Designing a minibinder against a transthyretin-like protein

A binding site made largely of beta strands poses a mixed chemical problem. Hydrophobic side chains lie beside histidines, hydroxyl groups and exposed backbone, and a partner that covers the former may also strip water from the latter. The site studied here belonged to a transthyretin/hydroxyisourate hydrolase domain-containing protein from Pseudomonadota, and the binder was an 80-residue miniprotein. All structures and binding outcomes were predictions, with no experimental measurements behind them.

Target sequence: MATVSSHILNAVDGTHAAGVAVRLINLGTGETLFDTMTDAGGRLKEVVSRIDRDAEYELTFDVGAYWVARGIAPRMREIVLRFGMPDDDGTYHSPIIASPNGYSVWTSE

Starting binder: SVLVERVMAALRKKYPEAASIRAEDDEGFVPLTARRADGSLLLIATVELTDDPDYAKLRISRGLRHYEAEFRNGEIYRVQ

This is the structural model for those sequences.
Amino acid sequence: MATVSSHILNAVDGTHAAGVAVRLINLGTGETLFDTMTDAGGRLKEVVSRIDRDAEYELTFDVGAYWVARGIAPRMREIVLRFGMPDDDGTYHSPIIASPNGYSVWTSE
Amino acid sequence: SVLVERVMAALRKKYPEAASIRAEDDEGFVPLTARRADGSLLLIATVELTDDPDYAKLRISRGLRHYEAEFRNGEIYRVQ
Repeated sequence: MATVSSHILNAVDGTHAAGVAVRLINLGTGETLFDTMTDAGGRLKEVVSRIDRDAEYELTFDVGAYWVARGIAPRMREIVLRFGMPDDDGTYHSPIIASPNGYSVWTSE
Repeated sequence: SVLVERVMAALRKKYPEAASIRAEDDEGFVPLTARRADGSLLLIATVELTDDPDYAKLRISRGLRHYEAEFRNGEIYRVQ
């Protein structure tokens, strides 16, 4: 089983970006592994099973809806990360600092 | 962590308007949120943790700009 996680900070005011919709799709099969939201601390942590080590996965953050709910109309609607999960017991952590029209992301390990 | 405390000290030196800096715990990364005396956001600096107390890669968000920096031997340098 693999862990897919993130932590999103709002770069406008330094708060946690809570309630950001996040989904993970296996692009090979079209299967949605999860479709959820960041918690009150701006965190996502999902354990996923039956990983295909040869598949490409797509993790999508709907930051546009988050900004619109806060009265900001950004040009960038989504942050999309595409990655493989070659270690089916791995942790895939992608923390984000998000502005309306820019972001910073790292992937750990 | 000694590294995080040294980065916080370097941030206060470089940005004297930082009235407070709050560290959050995260896996492998520590976001540092610096605020002015009026509570407004000055910057966020995320520290990539290492075992070296004198070196870290940083990602800084300030003024809606995002850039890389390095902490080395008590000083912070912007990496283009």

In the starting model, the binder's Glu24, Asp25 and Asp26 formed an acidic loop against the target's His7, His16, Arg43 and His93. The binder's strands covered the target's Leu9, Pro95, Ile97 and Trp106, and binder His66 lay by target Ser99 and Tyr103. Each variant was made from the running best, initially this design.

Following the substitution of Arg35 to Tyr, the binder was predicted to bind about as tightly as the running best. On the binder's second strand, arginine had hydrogen-bonded to the backbone of target Asp13. Tyrosine bonded there too, and to the backbone of target Gly14, so either donor apparently served. Binder Lys57 lost its packing against target Trp106 without evident cost. The substitution was not kept.

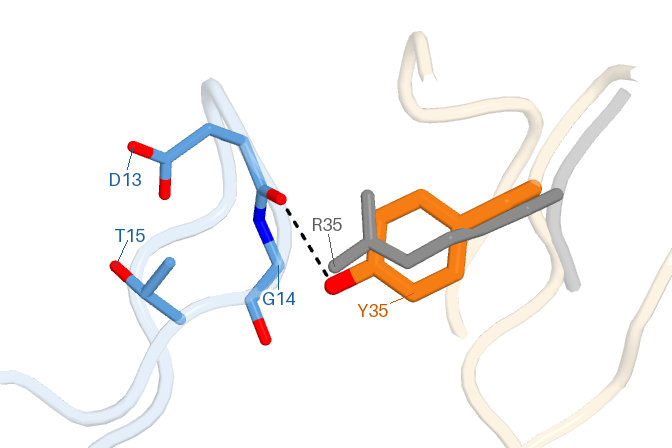
Arg35 to Tyr, with the old side chain gray, the new one orange, and target Asp13, Gly14 and Thr15 blue. These views use one predicted model apiece and draw its polar contacts as dashes; the text follows the consensus of the predictions, so the two can differ.

What Glu24 to Trp with Glu27 to Ile did, basically, was reduce predicted binding sharply. In the binder's acidic loop, Glu24 had rested against target His7 and His16 and hydrogen-bonded to the latter, whereas tryptophan kept only the packing with His16. Binder Ile27 settled against target His93, which the glutamate had only grazed. Trading acids for hydrophobic bulk probably suited this polar patch poorly, though the two effects could not be separated.

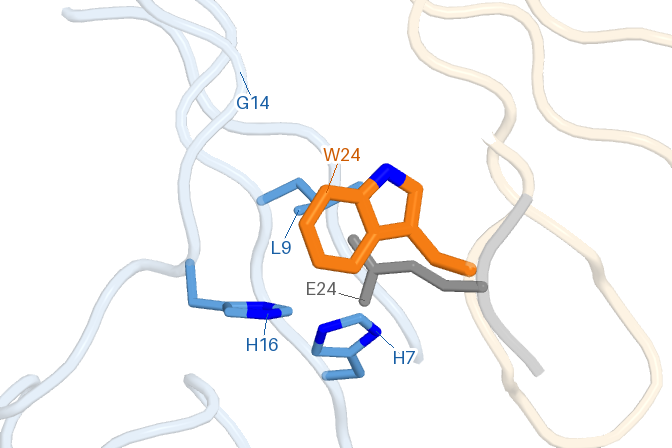
Glu24 to Trp beside target His7, Leu9, Gly14 and His16.

The Glu24 to Ala variant's affinity was estimated to be lower than that of the running best. Alanine, short and without a polar side chain, made no lasting contact with the target. This single substitution suggested that the glutamate's reach to target His7 and His16 was useful in itself.

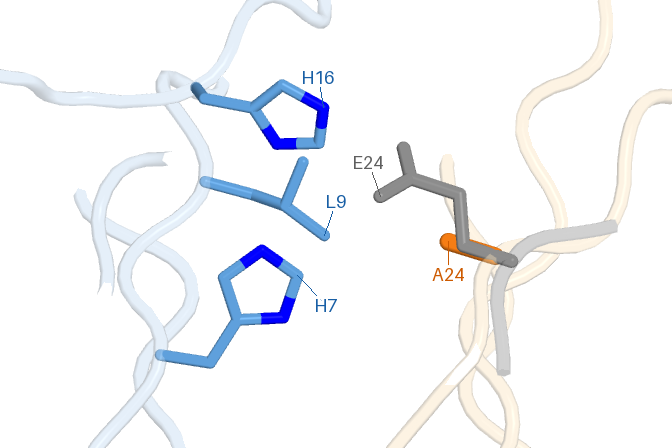
Glu24 to Ala near target His7, Leu9 and His16.

After Thr46 to Ile and Ser61 to Ala, modelled binding deteriorated greatly. The original residues, on the binder's third and fourth strands, had only brushed the target, Thr46 at Ile97 and Trp106, and Ser61 at Ala11, Ile97 and Ser99. Both hydroxyl groups were removed and the variant could not be placed reliably, but such light contacts did not explain so large a loss.

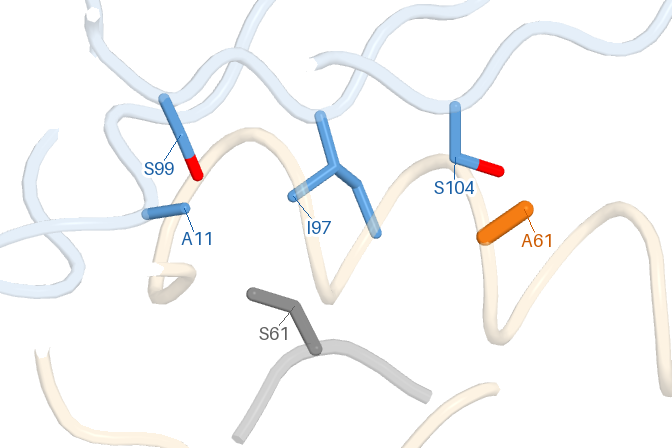
Ser61 to Ala, laid onto the earlier design's pose, with target Ala11, Ile97, Ser99 and Ser104.

Relative to the running best, Ile44 to Val with Glu48 to Tyr made the predicted interaction much weaker. On the binder's third strand, Ile44 had spanned target Leu9 and Ile97, but the smaller valine reached only Leu9. Tyr48 stayed against target Trp106 and added a hydrogen bond to target Ser104. The binder shifted, however, and its acidic loop lost hydrogen bonds to target His7, His16 and Arg43, which probably outweighed any local gain.

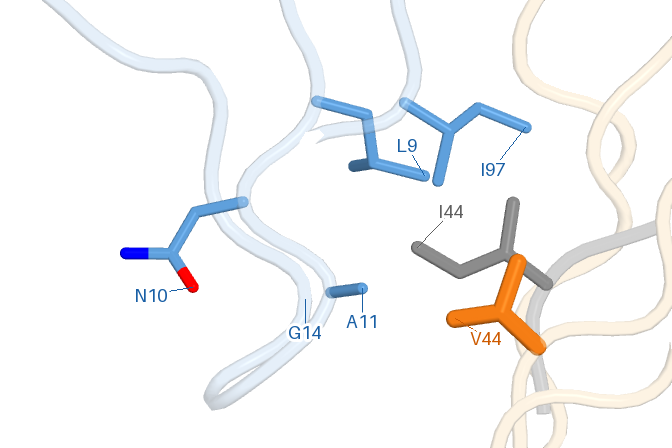
Ile44 to Val among target Leu9, Asn10, Ala11, Gly14 and Ile97.

Following Pro31 to Met and Glu48 to Ile, the binder was expected to hold the target about as tightly as before. On the second strand, methionine extended proline's contact with target Leu9 to Pro95 and Ile97, while Ile48 lay against target Trp106 as the glutamate had. Binder Glu24 lost its packing with target His16. The added hydrophobic contact brought no net benefit, and the pair was not kept.

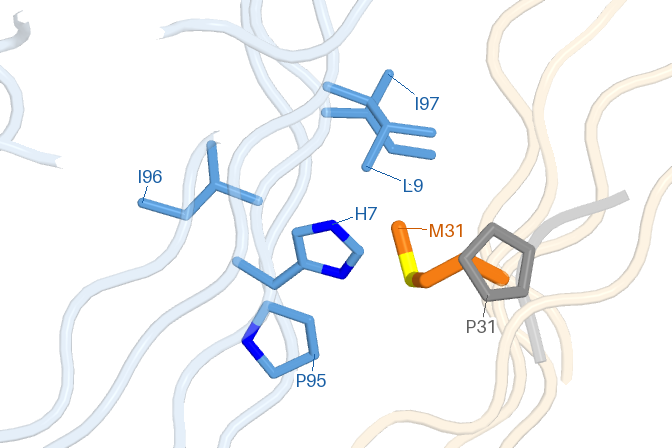
Pro31 to Met with target His7, Leu9, Pro95, Ile96 and Ile97.

The effect of Ile44 to Lys was to cut predicted binding severely, leaving no dependable model of the complex. The isoleucine had sat against target Leu9 and Ile97. A lysine there would probably have had to shed water from its charged group with no compensating partner.

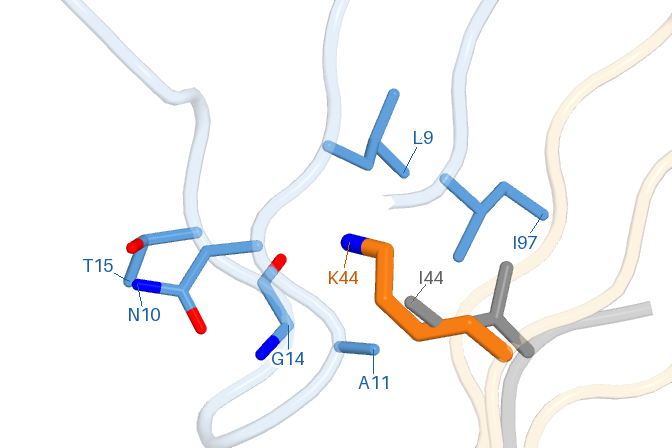
Ile44 to Lys, laid onto the earlier design's pose, near target Leu9, Ala11 and Ile97.

The Asp26 to His variant's affinity was estimated to be below that of the running best. In the binder's loop, aspartate had hydrogen-bonded to target His7 and His93 and formed a salt bridge with target Arg43. Histidine lay against both target histidines but made none of those polar bonds, suggesting that packing alone could not replace the carboxylate.

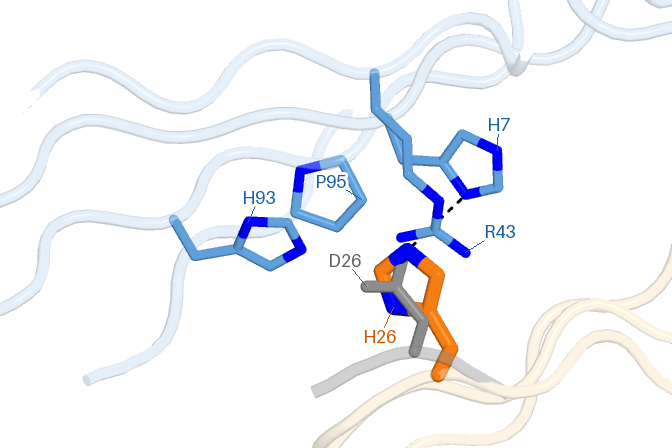
Asp26 to His beside target His7, Arg43, His93 and Pro95.

After Asp26 to Lys, computed binding deteriorated drastically, and no trustworthy bound arrangement emerged. The substitution reversed the charge facing target Arg43. Turning attraction into repulsion plausibly explained why lysine fared worse than the mostly neutral histidine.

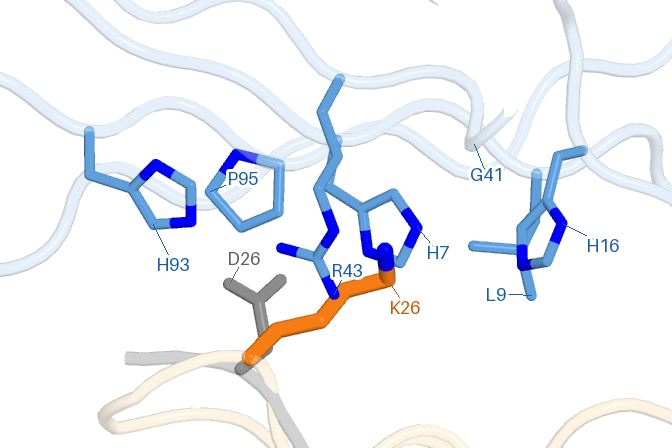
Asp26 to Lys, laid onto the earlier design's pose, near target His7, His16, Arg43 and His93.

Relative to the running best, Glu24 to Tyr with Asp26 to Asn made the modelled interaction far weaker. The binder's placement became uncertain, so new contacts could not be assigned. Asparagine preserved aspartate's shape without its charge, and the result fitted a need for acids facing the target's histidines and Arg43, although it isolated neither substitution.

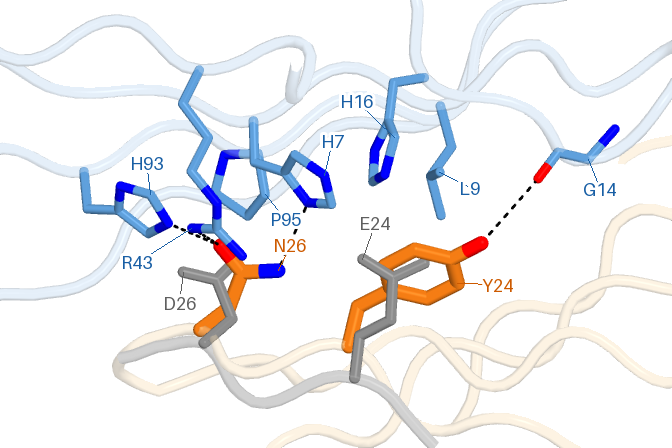
Glu24 to Tyr and Asp26 to Asn with target His7, His16, Arg43 and His93.

Following Glu48 to Asp and Leu64 to Phe, the binder was predicted to bind less tightly. The shorter Asp48 scarcely reached target Trp106, while Phe64, in a binder loop, kept leucine's contact with target Val12. Farther away, binder Asp26 lost its salt bridge to target Arg43 and binder Pro31 left target Leu9. Any of these losses might have contributed.

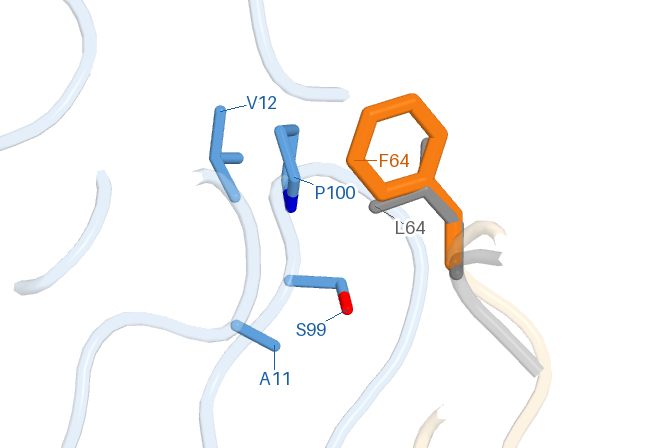
Leu64 to Phe near target Ala11, Val12, Ser99 and Pro100.

What Phe29 to Leu with Leu41 to Glu did was greatly reduce expected binding, with no reliable complex to inspect. On the binder's second strand, Phe29 had covered target Pro95, Trp106 and Ser108, and its loop residue Leu41 had lain against target Asp13 and Gly14. Losing the broad ring could have been responsible, as could placing an acid beside that aspartate.

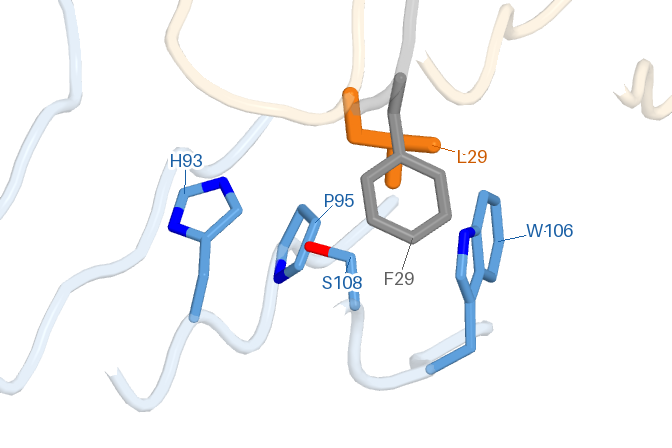
Phe29 to Leu with target His93, Pro95, Trp106 and Ser108.

The Ser61 to Gly variant's affinity was estimated to be lower than that of the running best. Glycine, like serine, hardly met the target, but nearby contacts rearranged. The backbone of binder Gly63 gained a hydrogen bond to target Ser99, while binder Leu64 left target Val12. Glycine may have loosened the fourth strand, though the contacts did not establish a cause.

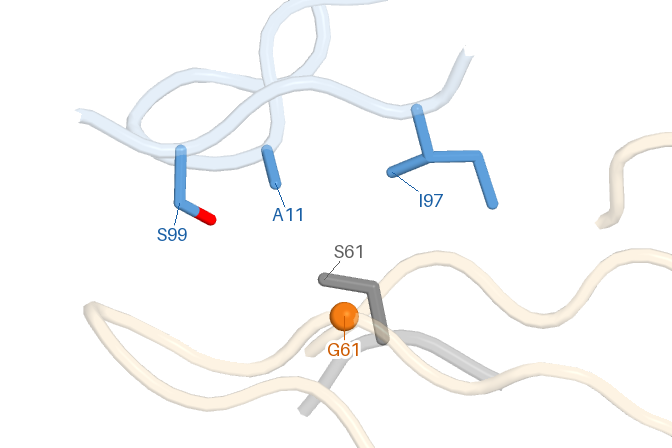
Ser61 to Gly near target Ala11, Ile97 and Ser99.

After Lys57 to Arg and Leu64 to Gly, predicted binding improved, and this variant became the running best. Both positions actually gave up packing: Arg57, on the fourth strand, no longer met target Trp106, and Gly64 left target Val12 and only skimmed target Ser99. Meanwhile binder His66 gained packing with target Ser99 and a hydrogen bond to target Ser104, and binder Arg35 bonded to the backbone of target Gly14. A smaller, more flexible loop residue may have let its neighbours settle, but neither substitution was tested alone.

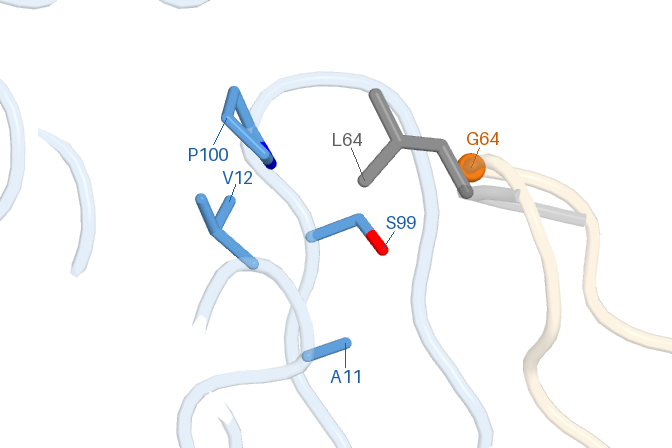
Leu64 to Gly with target Ala11, Val12, Ser99 and Pro100.

Relative to this new running best, Leu41 to His made the computed interaction much weaker, and the binder had no well-defined position. Leucine had fitted against target Ala11, Asp13 and Gly14. A flat, polar ring probably matched that loop less well than a branched aliphatic side chain.

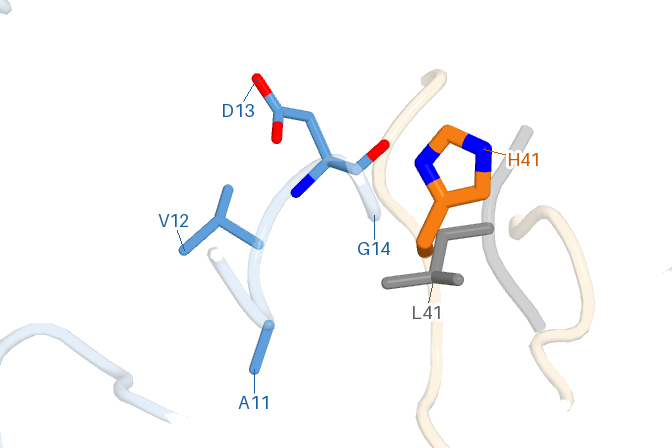
Leu41 to His beside target Ala11, Val12, Asp13 and Gly14.

Following Leu41 to Asn and Ile44 to Leu, the binder was expected to bind far less tightly, and its contacts could not be modelled with confidence. Position 41 had again received a polar residue, consistent with the glutamate and histidine results. Altered branching at position 44 might also have spoiled the fit against target Leu9 and Ile97.

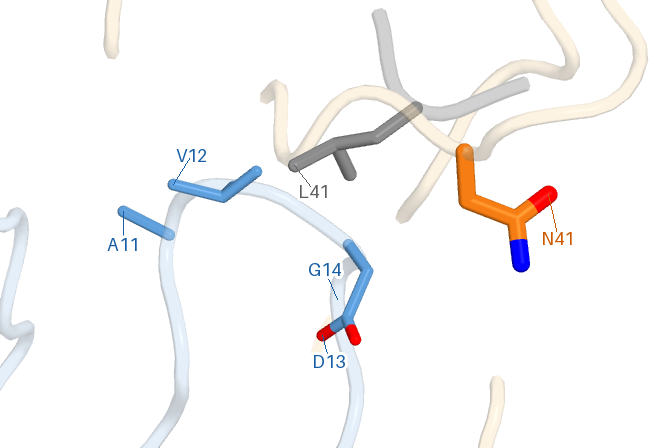
Leu41 to Asn beside target Ala11, Val12, Asp13 and Gly14.

What His66 to Phe did, basically, was boost predicted binding, and it was carried forward. On the binder's fifth strand, histidine had hydrogen-bonded to target Ser99 and Ser104. Phenylalanine gave up those bonds but lay against target Ile97, Ser99, Gly102, Tyr103 and Ser104. A nonpolar ring costs less to remove from water, so the histidine's bonds may not have repaid its burial.

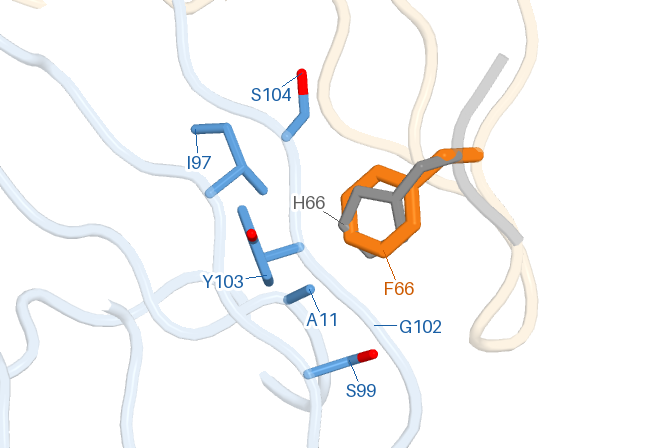
His66 to Phe among target Ile97, Ser99, Gly102, Tyr103 and Ser104.

With Val30 to Ile and Leu58 to Ile, affinity was estimated to be higher than that of the running best, and both substitutions were kept. Position 30, on the binder's second strand, had no persistent target contact before or after, and position 58, on the fourth, lost a marginal one with target Trp106. The contacts did not explain the gain. Isoleucine is well suited to beta strands and may have steadied the binder's own sheet.

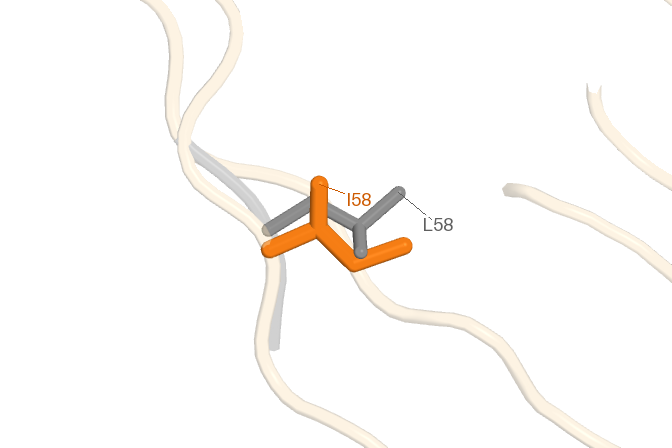
Leu58 to Ile, with no target residue close enough to be drawn.

After Thr46 to Arg and Arg59 to Gln, modelled binding deteriorated. Arg46 retained packing with target Trp106, reached target Ile97 and hydrogen-bonded to the backbone of target Pro95. On the fourth strand, Gln59 kept contact with target Ser104 and Trp106 but lost arginine's bond to the backbone of target Val105. Binder Phe29 also left target Pro95, and binder Glu48 left target Trp106. These losses apparently outweighed the gains, which included new polar bonds from the acidic loop.

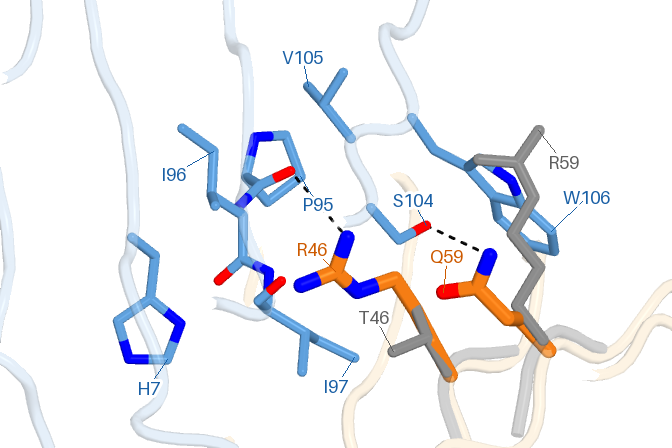
Thr46 to Arg and Arg59 to Gln with target Pro95, Ile97, Ser104, Val105 and Trp106.

The best design overall therefore carried Val30 to Ile, Lys57 to Arg, Leu58 to Ile, Leu64 to Gly and His66 to Phe. It was predicted to bind far better than the starting design, through a confidently modelled interface.

Final binder: SVLVERVMAALRKKYPEAASIRAEDDEGFIPLTARRADGSLLLIATVELTDDPDYARIRISRGGRFYEAEFRNGEIYRVQ

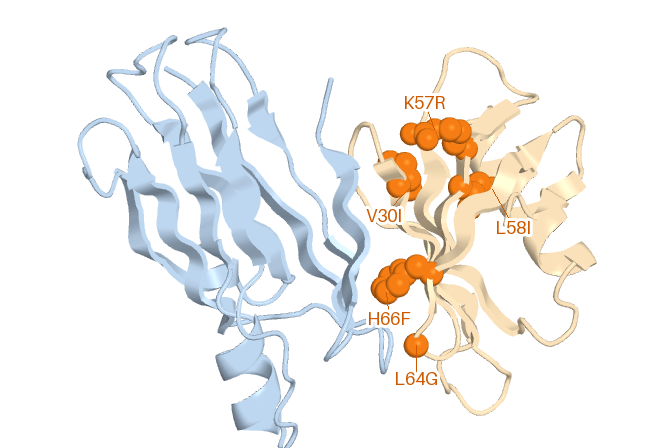
The final complex, with the target pale blue, the binder pale orange, and side chains that differ from the start as orange spheres.

The predictions favored a binder that met each part of the site with matching chemistry. At the polar end, this meant acids at binder positions 24 and 26, facing the target's His7, His16 and Arg43. Nonpolar residues carried much of the rest: Ile44 against target Leu9 and Ile97, Leu41 against the target loop at Asp13 and Gly14, and Phe66 by target Ile97 and Tyr103. Binder Phe29 over target Pro95 and Trp106, and binder Arg59 reaching the backbone of target Val105, also seemed worth preserving, though each was changed only as part of a pair. Binder position 35 accepted either arginine or tyrosine as a donor to the target backbone, and Ser61 was best left alone.

The predictions also favored binder Gly64 together with Arg57, and isoleucines together at positions 30 and 58, despite their having little direct contact with the target. They disfavored removing or reversing the charges at binder positions 24 and 26, putting polar side chains at 41 or 44, and adding contacts at the expense of those already holding the binder in place.